The target was a Rap1a immunity protein domain-containing protein from an unclassified Roseobacter, possibly a single domain of it.

Target sequence: MRVFIAATICVISYWTPNLTLSDTVMNARTLLDACTRVDIDWVNFCNGFMQAAHDQAVGLGLICVPSGTTRLELVETFDVLASRLIALEPTLGEEAGMDVAIIVLSDAYPCN

Starting nanobody (VHH), numbered sequentially like the target: EVQLVESGGGLVQAGGSLRLSCVASGITFSSKLMAWYRQPPGNERDWVATIQGFYPILADSVKGRFTVSRDNAKNTLYLQMNSLEPEDTATYYCWDLSTDIWGQGTLVTVSS

The predicted pose of the binder on its target:
């Protein structure tokens, strides 16, 4: 397999030369691990991920977050609730991280 | 007292369909996390699906064949099972995350 790292990385994404950019969706266990790290690259990644999960939940009508809630608050909420959920049902750790983020954030911020 | 009661189980031929119901009583029905599990004869309990509000996550083994829904006015969670296979034979249980309460189960038998 010839890897076009120089051309492909400059256009789409920096990645190692094994498969396409991603053959799998980031699972909930990996997302939770990323969101509990303290280095700035993972903090920025997790903030962006939780923003996306929130925006999708809003579009689905599932979530009602109070004005002024921060992305850090969403991350902290995810860390607590996803940890609890995966401890109760470990197989959910293998499900898509976006799906688990949506359900735990929507559970924390319901639309009454 | 919180109770969950499953119904709708029975004997069905392979390729057939069944709809299971889980009626909650003694709790204000909410958009909180609920789940379906199944226990095949002589085996451990397997996770089938989780739902928050109307957002489901299904196990890979049932994706495309089963769907989950709920009717908040009736305090009822549903599992629609289509294209049933003999491997789907199990006692099906519903579970409520917030109370950690299980139903008594309903038996589904899929004959070849």
């Amino acid at each position: 397999m010839r890897v076009f790292i120089a051309a492909t990385i400059c256009v789409i994404s920096y990645w190692t030369p094994n498969l396409t950019l991603s053959d799998t969706v980031m699972n909930a266990r990996t997302l939770l691990d990323a969101c509990t790290r303290v280095d700035i690259d993972w903090v920025n990644f997790c903030n962006g991920f939780m923003q996306a999960a929130h925006d999708q939940a809003v579009g689905l009508g599932l979530i009602c977050v109070p004005s002024g809630t921060t992305r850090l608050e969403l991350v902290e909420t995810f860390d607590v609730l996803a940890s609890r959920l995966i401890a109760l049902e470990p197989t959910l750790g293998e499900e898509a991280g976006m799906d688990v983020a949506i359900i735990v954030l929507s559970d924390a911020y319901p639309c009454n | 007292e919180v109770q969950l009661v499953e119904s709708g189980g029975g004997l069905v031929q392979a390729g057939g369909s069944l709809r299971l119901s889980c009626v909650a009583s003694g709790i204000t029905f909410s958009s909180k996390l609920m789940a379906w599990y199944r226990q095949p004869p002589g085996n451990e309990r397997d996770w089938v699906a989780t739902i928050q509000g109307f957002y489901p996550i299904l196990a890979d083994s049932v994706k495309g064949r089963f769907t989950v829904s709920r009717d908040n006015a009736k305090n009822t969670l549903y599992l629609q099972m289509n294209s049933l296979e003999p491997e789907d034979t199990a006692t099906y249980y519903c579970w409520d995350l917030s109370t950690d309460i299980w139903g008594q189960g309903t038996l589904v038998t899929v004959s070849s």

All structures and binding effects described here were computed predictions, not measurements.

With Lys32→Arg/Leu33→Lys introduced, the predicted affinity of the binder fell, and the starting design remained the parent. In the parent's CDR1, Leu33 lay against target Leu85 and Ile103, while Lys32 only grazed target Asp107. The candidate could not be placed reliably. A charge on that hydrophobic patch was a plausible cause, although neither swap was tested alone.

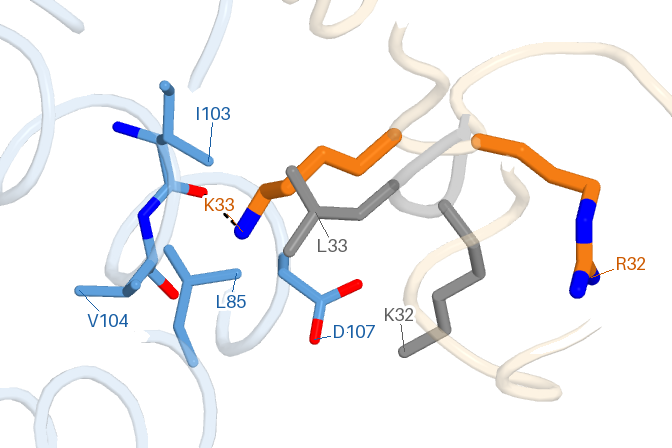
Lys32→Arg/Leu33→Lys near target Leu85, Ile103 and Asp107, with old side chains gray, new ones orange and target residues blue. Each close-up shows one of several predicted models, with close polar atoms joined by dashes; the discussion ignores those that don't recur across predictions.

When Gln52→Asp was made in CDR2, the target was predicted to be held more weakly. Gln52 had rested on target Ile103, Ser106 and Asp107, and no dependable binding mode emerged without it. Aspartate is shorter and may also have been repelled by Asp107.

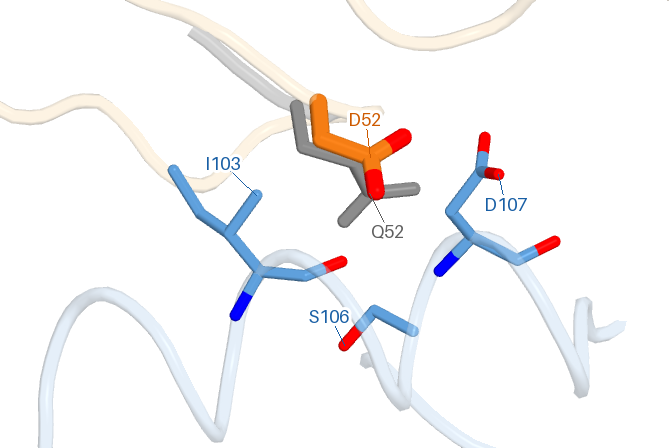
Gln52→Asp beside target Ile103, Ser106 and Asp107.

The computed effect of Leu33→Gly/Leu58→Phe, judged against the parent, was a reduction in binding. Glycine removed the side chain that had covered target Leu85 and Ile103, whereas Leu58 in CDR2 had merely brushed target Glu95. The lost packing seemed the likelier cause, but the candidate's position was too uncertain to tell.

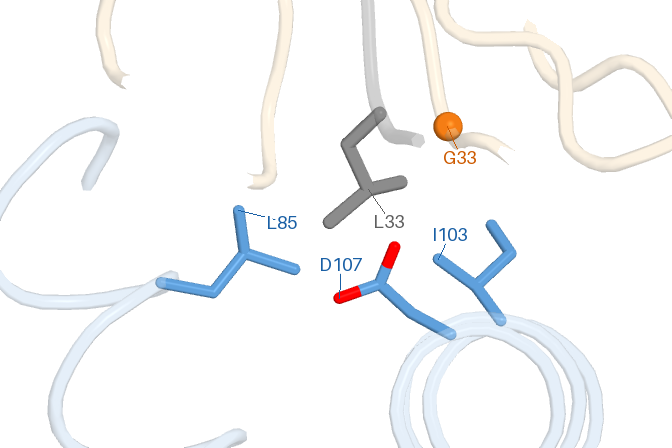
Leu33→Gly beside target Leu85, Ile103 and Asp107.

With Gln52→Tyr/Phe54→Leu in CDR2, predicted affinity dropped. Phe54 had made only glancing contact with target Leu62, and the new contacts could not be established. A rigid aromatic ring may have fitted poorly where glutamine had met target Ile103, Ser106 and Asp107.

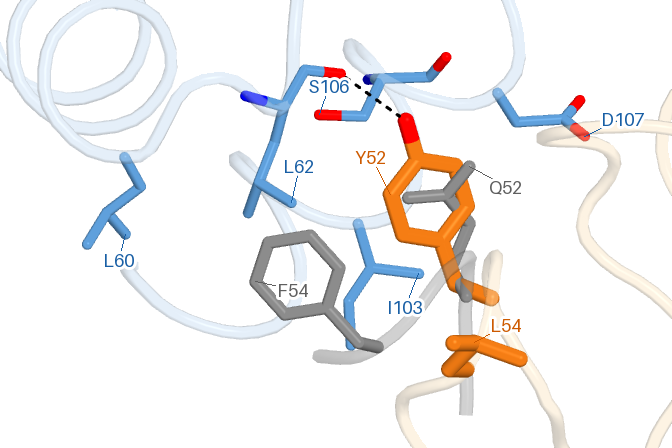
Gln52→Tyr/Phe54→Leu near target Leu62, Ile103, Ser106 and Asp107.

Carrying Gln52→Asn, the binder was expected to hold the target less tightly, and it had no well-defined placement. Asparagine kept the neutral amide but was one methylene shorter. Charge alone therefore seemed insufficient to explain the aspartate result, and reach toward target Ile103, Ser106 and Asp107 probably mattered.

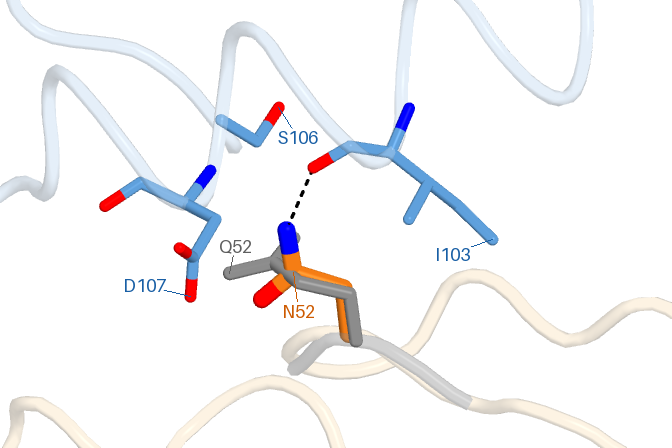
Gln52→Asn beside target Ile103, Ser106 and Asp107.

The effect of Ile57→Trp/Leu97→Phe on modelled binding was a reduction. Ile57 in CDR2 had nestled among target Leu92, Glu95, Asp99, Val100 and Ile103, while Leu97 in CDR3 lightly touched target Arg84 and Leu88. Either larger ring could have crowded the interface, but no reliable complex was obtained to show it.

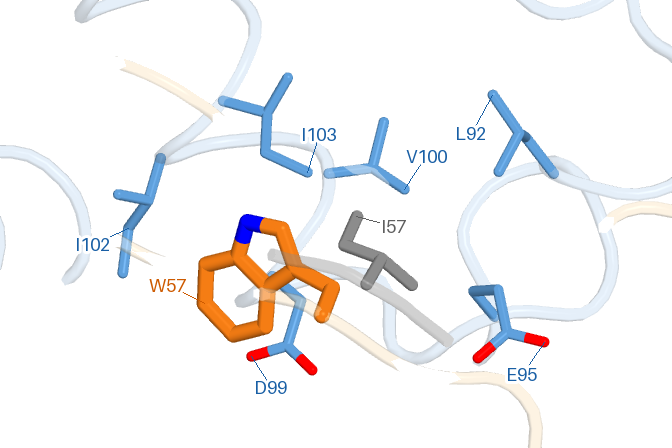
Ile57→Trp among target Leu92, Glu95, Asp99, Val100 and Ile103.

With Tyr55→Leu introduced in CDR2, computed affinity fell. Tyr55 had lain against target Leu60, Leu62, Asp99, Ile102 and Ile103 and was hydrogen-bonded to Asp99. Leucine offered neither the broad ring nor the hydroxyl, which may explain why the candidate did not settle into a clear orientation.

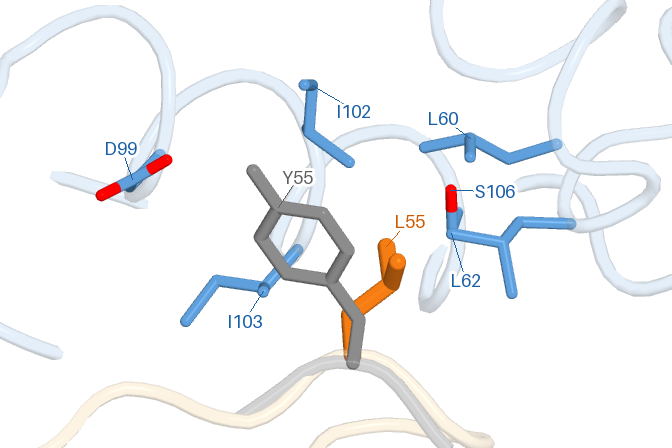
Tyr55→Leu near target Leu60, Leu62, Asp99, Ile102 and Ile103, with the candidate superposed on the parent's pose.

When Leu33→Glu was made, the target was predicted to be bound more weakly, and the arrangement of the complex became uncertain. This swap isolated position 33. Together with the lysine and glycine candidates, it suggested that target Leu85 and Ile103 needed a nonpolar side chain to cover them.

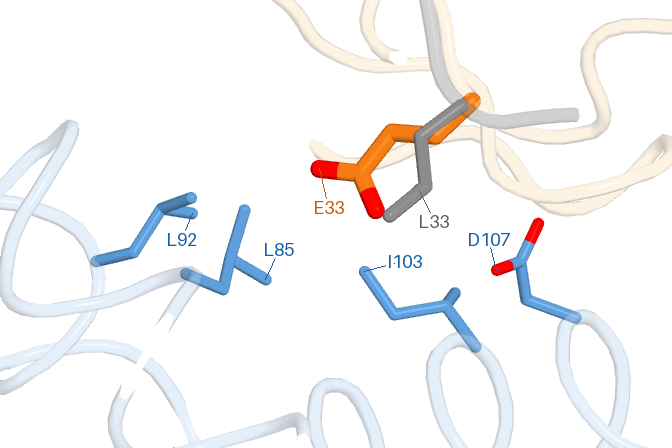
Leu33→Glu near target Leu85, Ile103 and Asp107, with the candidate superposed on the parent's pose.

The predicted effect of Lys32→Leu/Gln52→Asn was a loss of binding relative to the parent. Removing the positive charge near target Asp107 did not rescue the shortened amide at position 52, and no trustworthy placement was found. Since Gln52→Asn had already been unfavorable alone, the contribution of Leu32 remained unknown.

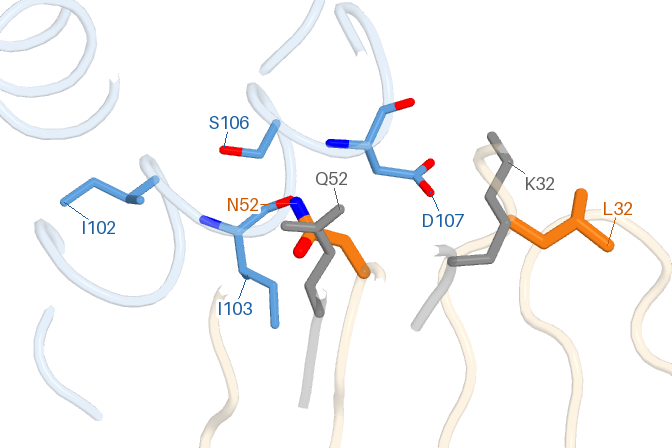
Lys32→Leu/Gln52→Asn near target Ile103, Ser106 and Asp107.

With Ile57→Arg introduced, predicted affinity rose sharply, and this candidate became the parent. Arg57 kept contact with target Leu92 but gave up isoleucine's other neighbors and formed a salt bridge with target Glu89. Arginine's hydrocarbon stem and charged tip appeared well suited to this adjoining pair of nonpolar and acidic residues.

The binder also shifted on the target. Framework Tyr37 traded its hydrogen bond with target Glu89 for one to the backbone of target Leu88, against which it now also lay. Gln52 gained a hydrogen bond to the backbone of target Ile103, and framework Trp47 left target Leu92 and Glu95. The gain probably reflected this whole rearrangement.

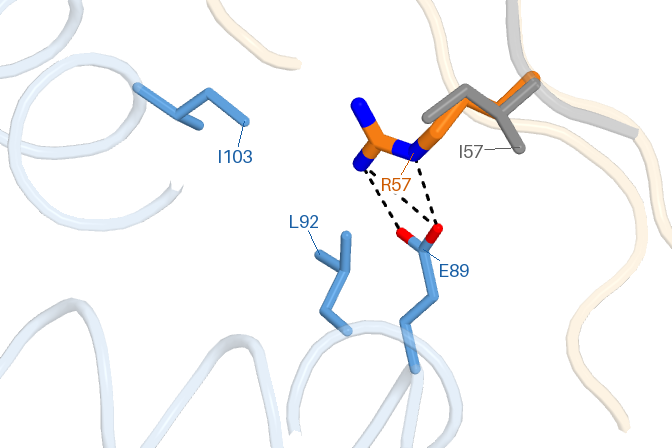
Ile57→Arg near target Glu89, Leu92 and Ile103, with the old binder superposed on the new pose.

When Arg57→Leu was made in the new parent, the target was predicted to be held far more weakly, so arginine was retained. Leu57 lay against target Asp99, without the bridge to Glu89, and the binder moved again. Lys32 lost its salt bridge to target Asp107, Leu33 slid from target Leu85 and Asp107 to Ile103, and Tyr37 returned to target Glu89. This partial reversion suggested that Arg57 anchored the more favorable orientation.

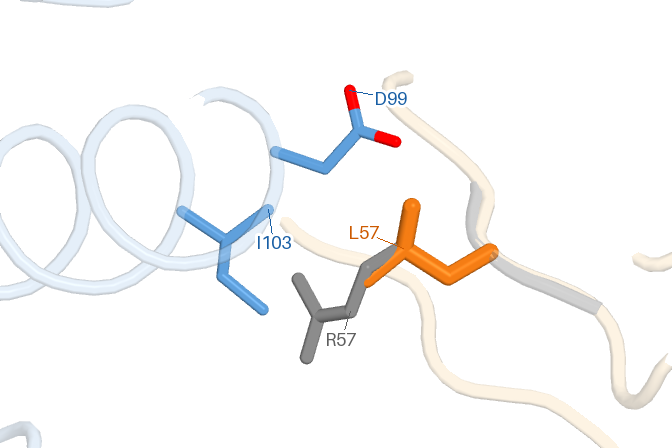
Arg57→Leu near target Asp99 and Ile103, with the old binder superposed on the new pose.

The computed effect of Tyr55→Ile/Ser98→Lys, judged against the parent, was an improvement, and both swaps were carried forward. In CDR3, Lys98 preserved serine's main-chain hydrogen bond to target Arg84 and added a hydrogen bond to the backbone of target Ala108. In the shifted orientation, neither tyrosine nor isoleucine at position 55 made a persistent contact, which may explain why losing the ring was now tolerated. The longer reach of lysine was a plausible source of the gain, but the swaps were not separated.

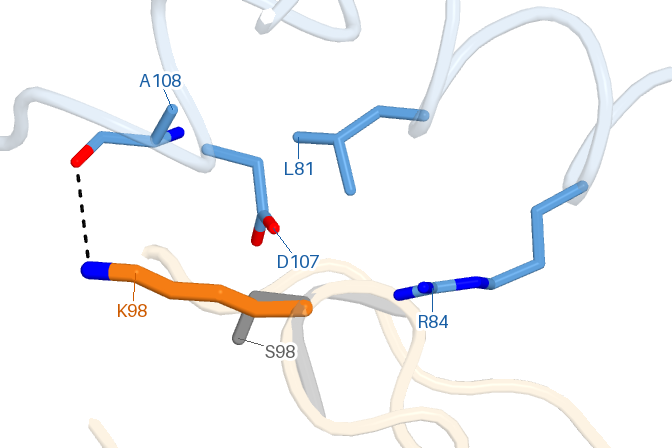
Ser98→Lys near target Leu81, Arg84, Asp107 and Ala108.

With Ser30→Arg/Asp100→Asn introduced, predicted affinity fell, and the parent was kept. Asn100 in CDR3 still lay against target Arg84 but could not form aspartate's salt bridge, and the bridge from Lys32 to target Asp107 also disappeared. Position 30 in CDR1 only skimmed target Asn112 with either side chain. The lost charge pairs were thus the more likely explanation.

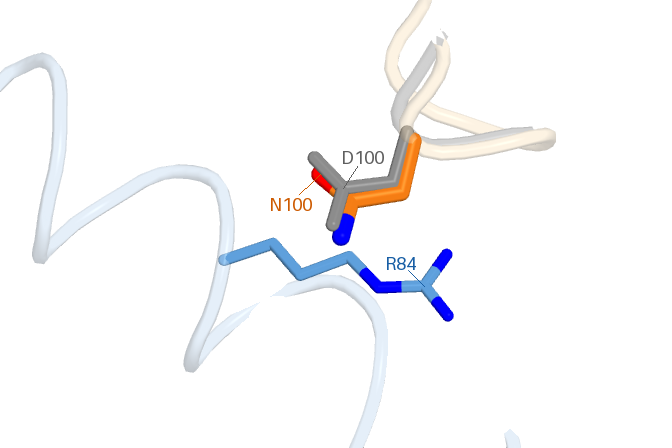
Asp100→Asn beside target Arg84.

Carrying Leu33→Arg/Gln52→Tyr, the binder was expected to hold the target much more weakly. In the parent, Leu33 lay on target Leu85 and Asp107, with a main-chain hydrogen bond to the latter, and Gln52 bonded to the backbone of target Ile103. The candidate had no credible placement. Both larger side chains may have fitted poorly, in line with earlier swaps at these positions.

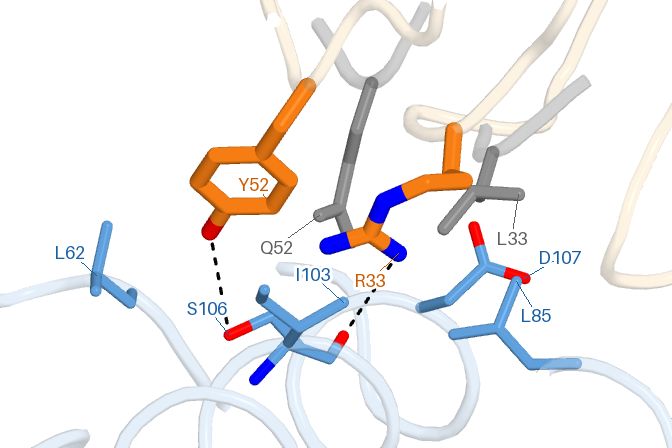
Leu33→Arg/Gln52→Tyr near target Leu85, Ile103, Ser106 and Asp107.

The modelled effect of Ser30→Tyr/Gln52→Arg was a large reduction in binding, and the new contacts could not be assigned. Ser30 had been peripheral, near target Asn112, so suspicion fell mainly on position 52. Arginine can donate hydrogen bonds, but it may have been too long to reproduce glutamine's bond to the backbone of target Ile103.

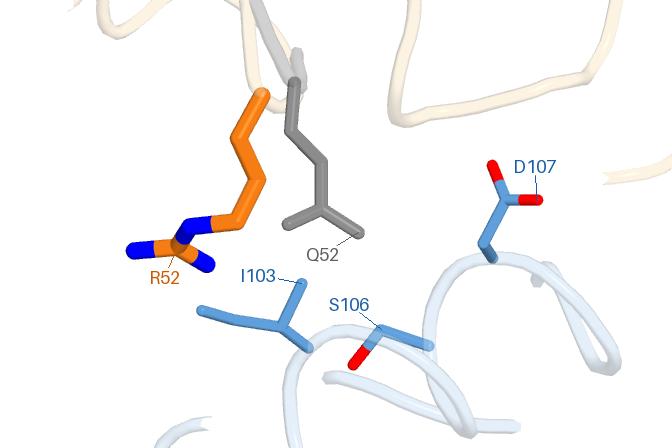
Gln52→Arg beside target Ile103, Ser106 and Asp107.

With Ser30→Gly/Leu97→Arg introduced, predicted affinity fell steeply, and no dependable complex was obtained. Leu97 had been seated among target Leu81, Arg84, Leu85 and Asp107, with its main chain hydrogen-bonded to Arg84. Arginine would have put a positive charge between two leucines and beside another arginine, although a contribution from the more flexible Gly30 could not be excluded.

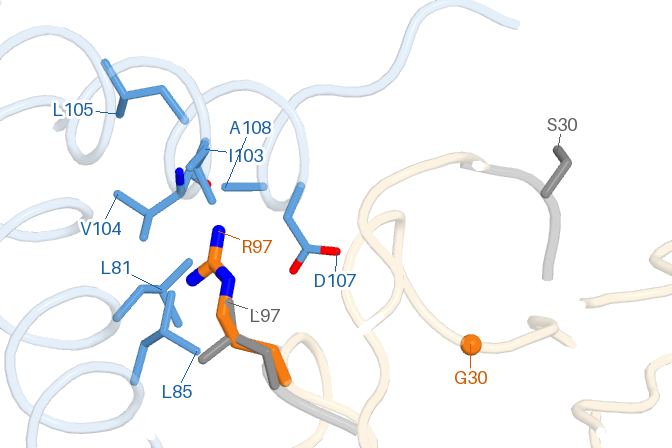
Ser30→Gly/Leu97→Arg with target Leu81, Leu85 and Asp107, the candidate superposed on the parent's pose.

The best design overall carried Tyr55→Ile/Ile57→Arg/Ser98→Lys. It was predicted to bind far better than the starting nanobody, and its interface was modelled with confidence.

Final sequence: EVQLVESGGGLVQAGGSLRLSCVASGITFSSKLMAWYRQPPGNERDWVATIQGFIPRLADSVKGRFTVSRDNAKNTLYLQMNSLEPEDTATYYCWDLKTDIWGQGTLVTVSS

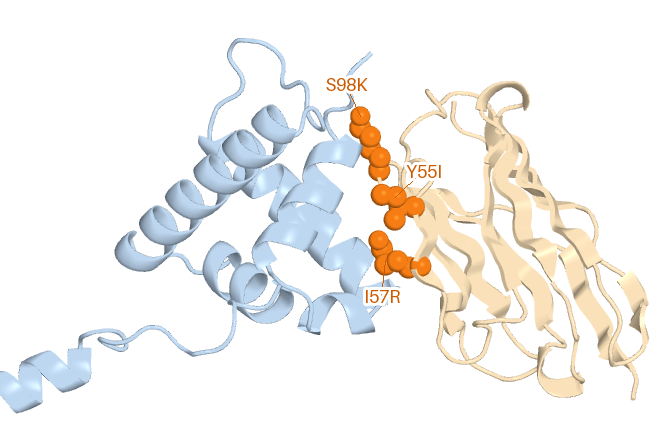
The final complex, with the target pale blue, the binder pale orange and side chains differing from the start as orange spheres.

The predictions favored a binder that covered the target's helical leucines with nonpolar side chains and paired with the charges around them. Binder Leu33 and Leu97 covered target Leu85, with Leu97 also reaching Leu81, while binder Tyr37, Trp95 and Trp102 gathered on target Leu88. The clearest preference was for arginine at binder position 57, facing target Glu89, which also hydrogen-bonded to binder Thr50 and touched binder Trp47. Binder Lys32 and Asp100 complemented target Asp107 and Arg84, respectively, and binder Gln52 and Lys98 reached the target backbone at Ile103 and Ala108.

The predictions argued against a charge at binder position 33, shortening Gln52, or replacing Arg57 with leucine. On the weaker evidence of paired swaps, they also disfavored glycine at 33, larger residues at 52, arginine at 97 and neutralizing Asp100. Binder Tyr55 mattered in the starting orientation but appeared dispensable once Arg57 was in place.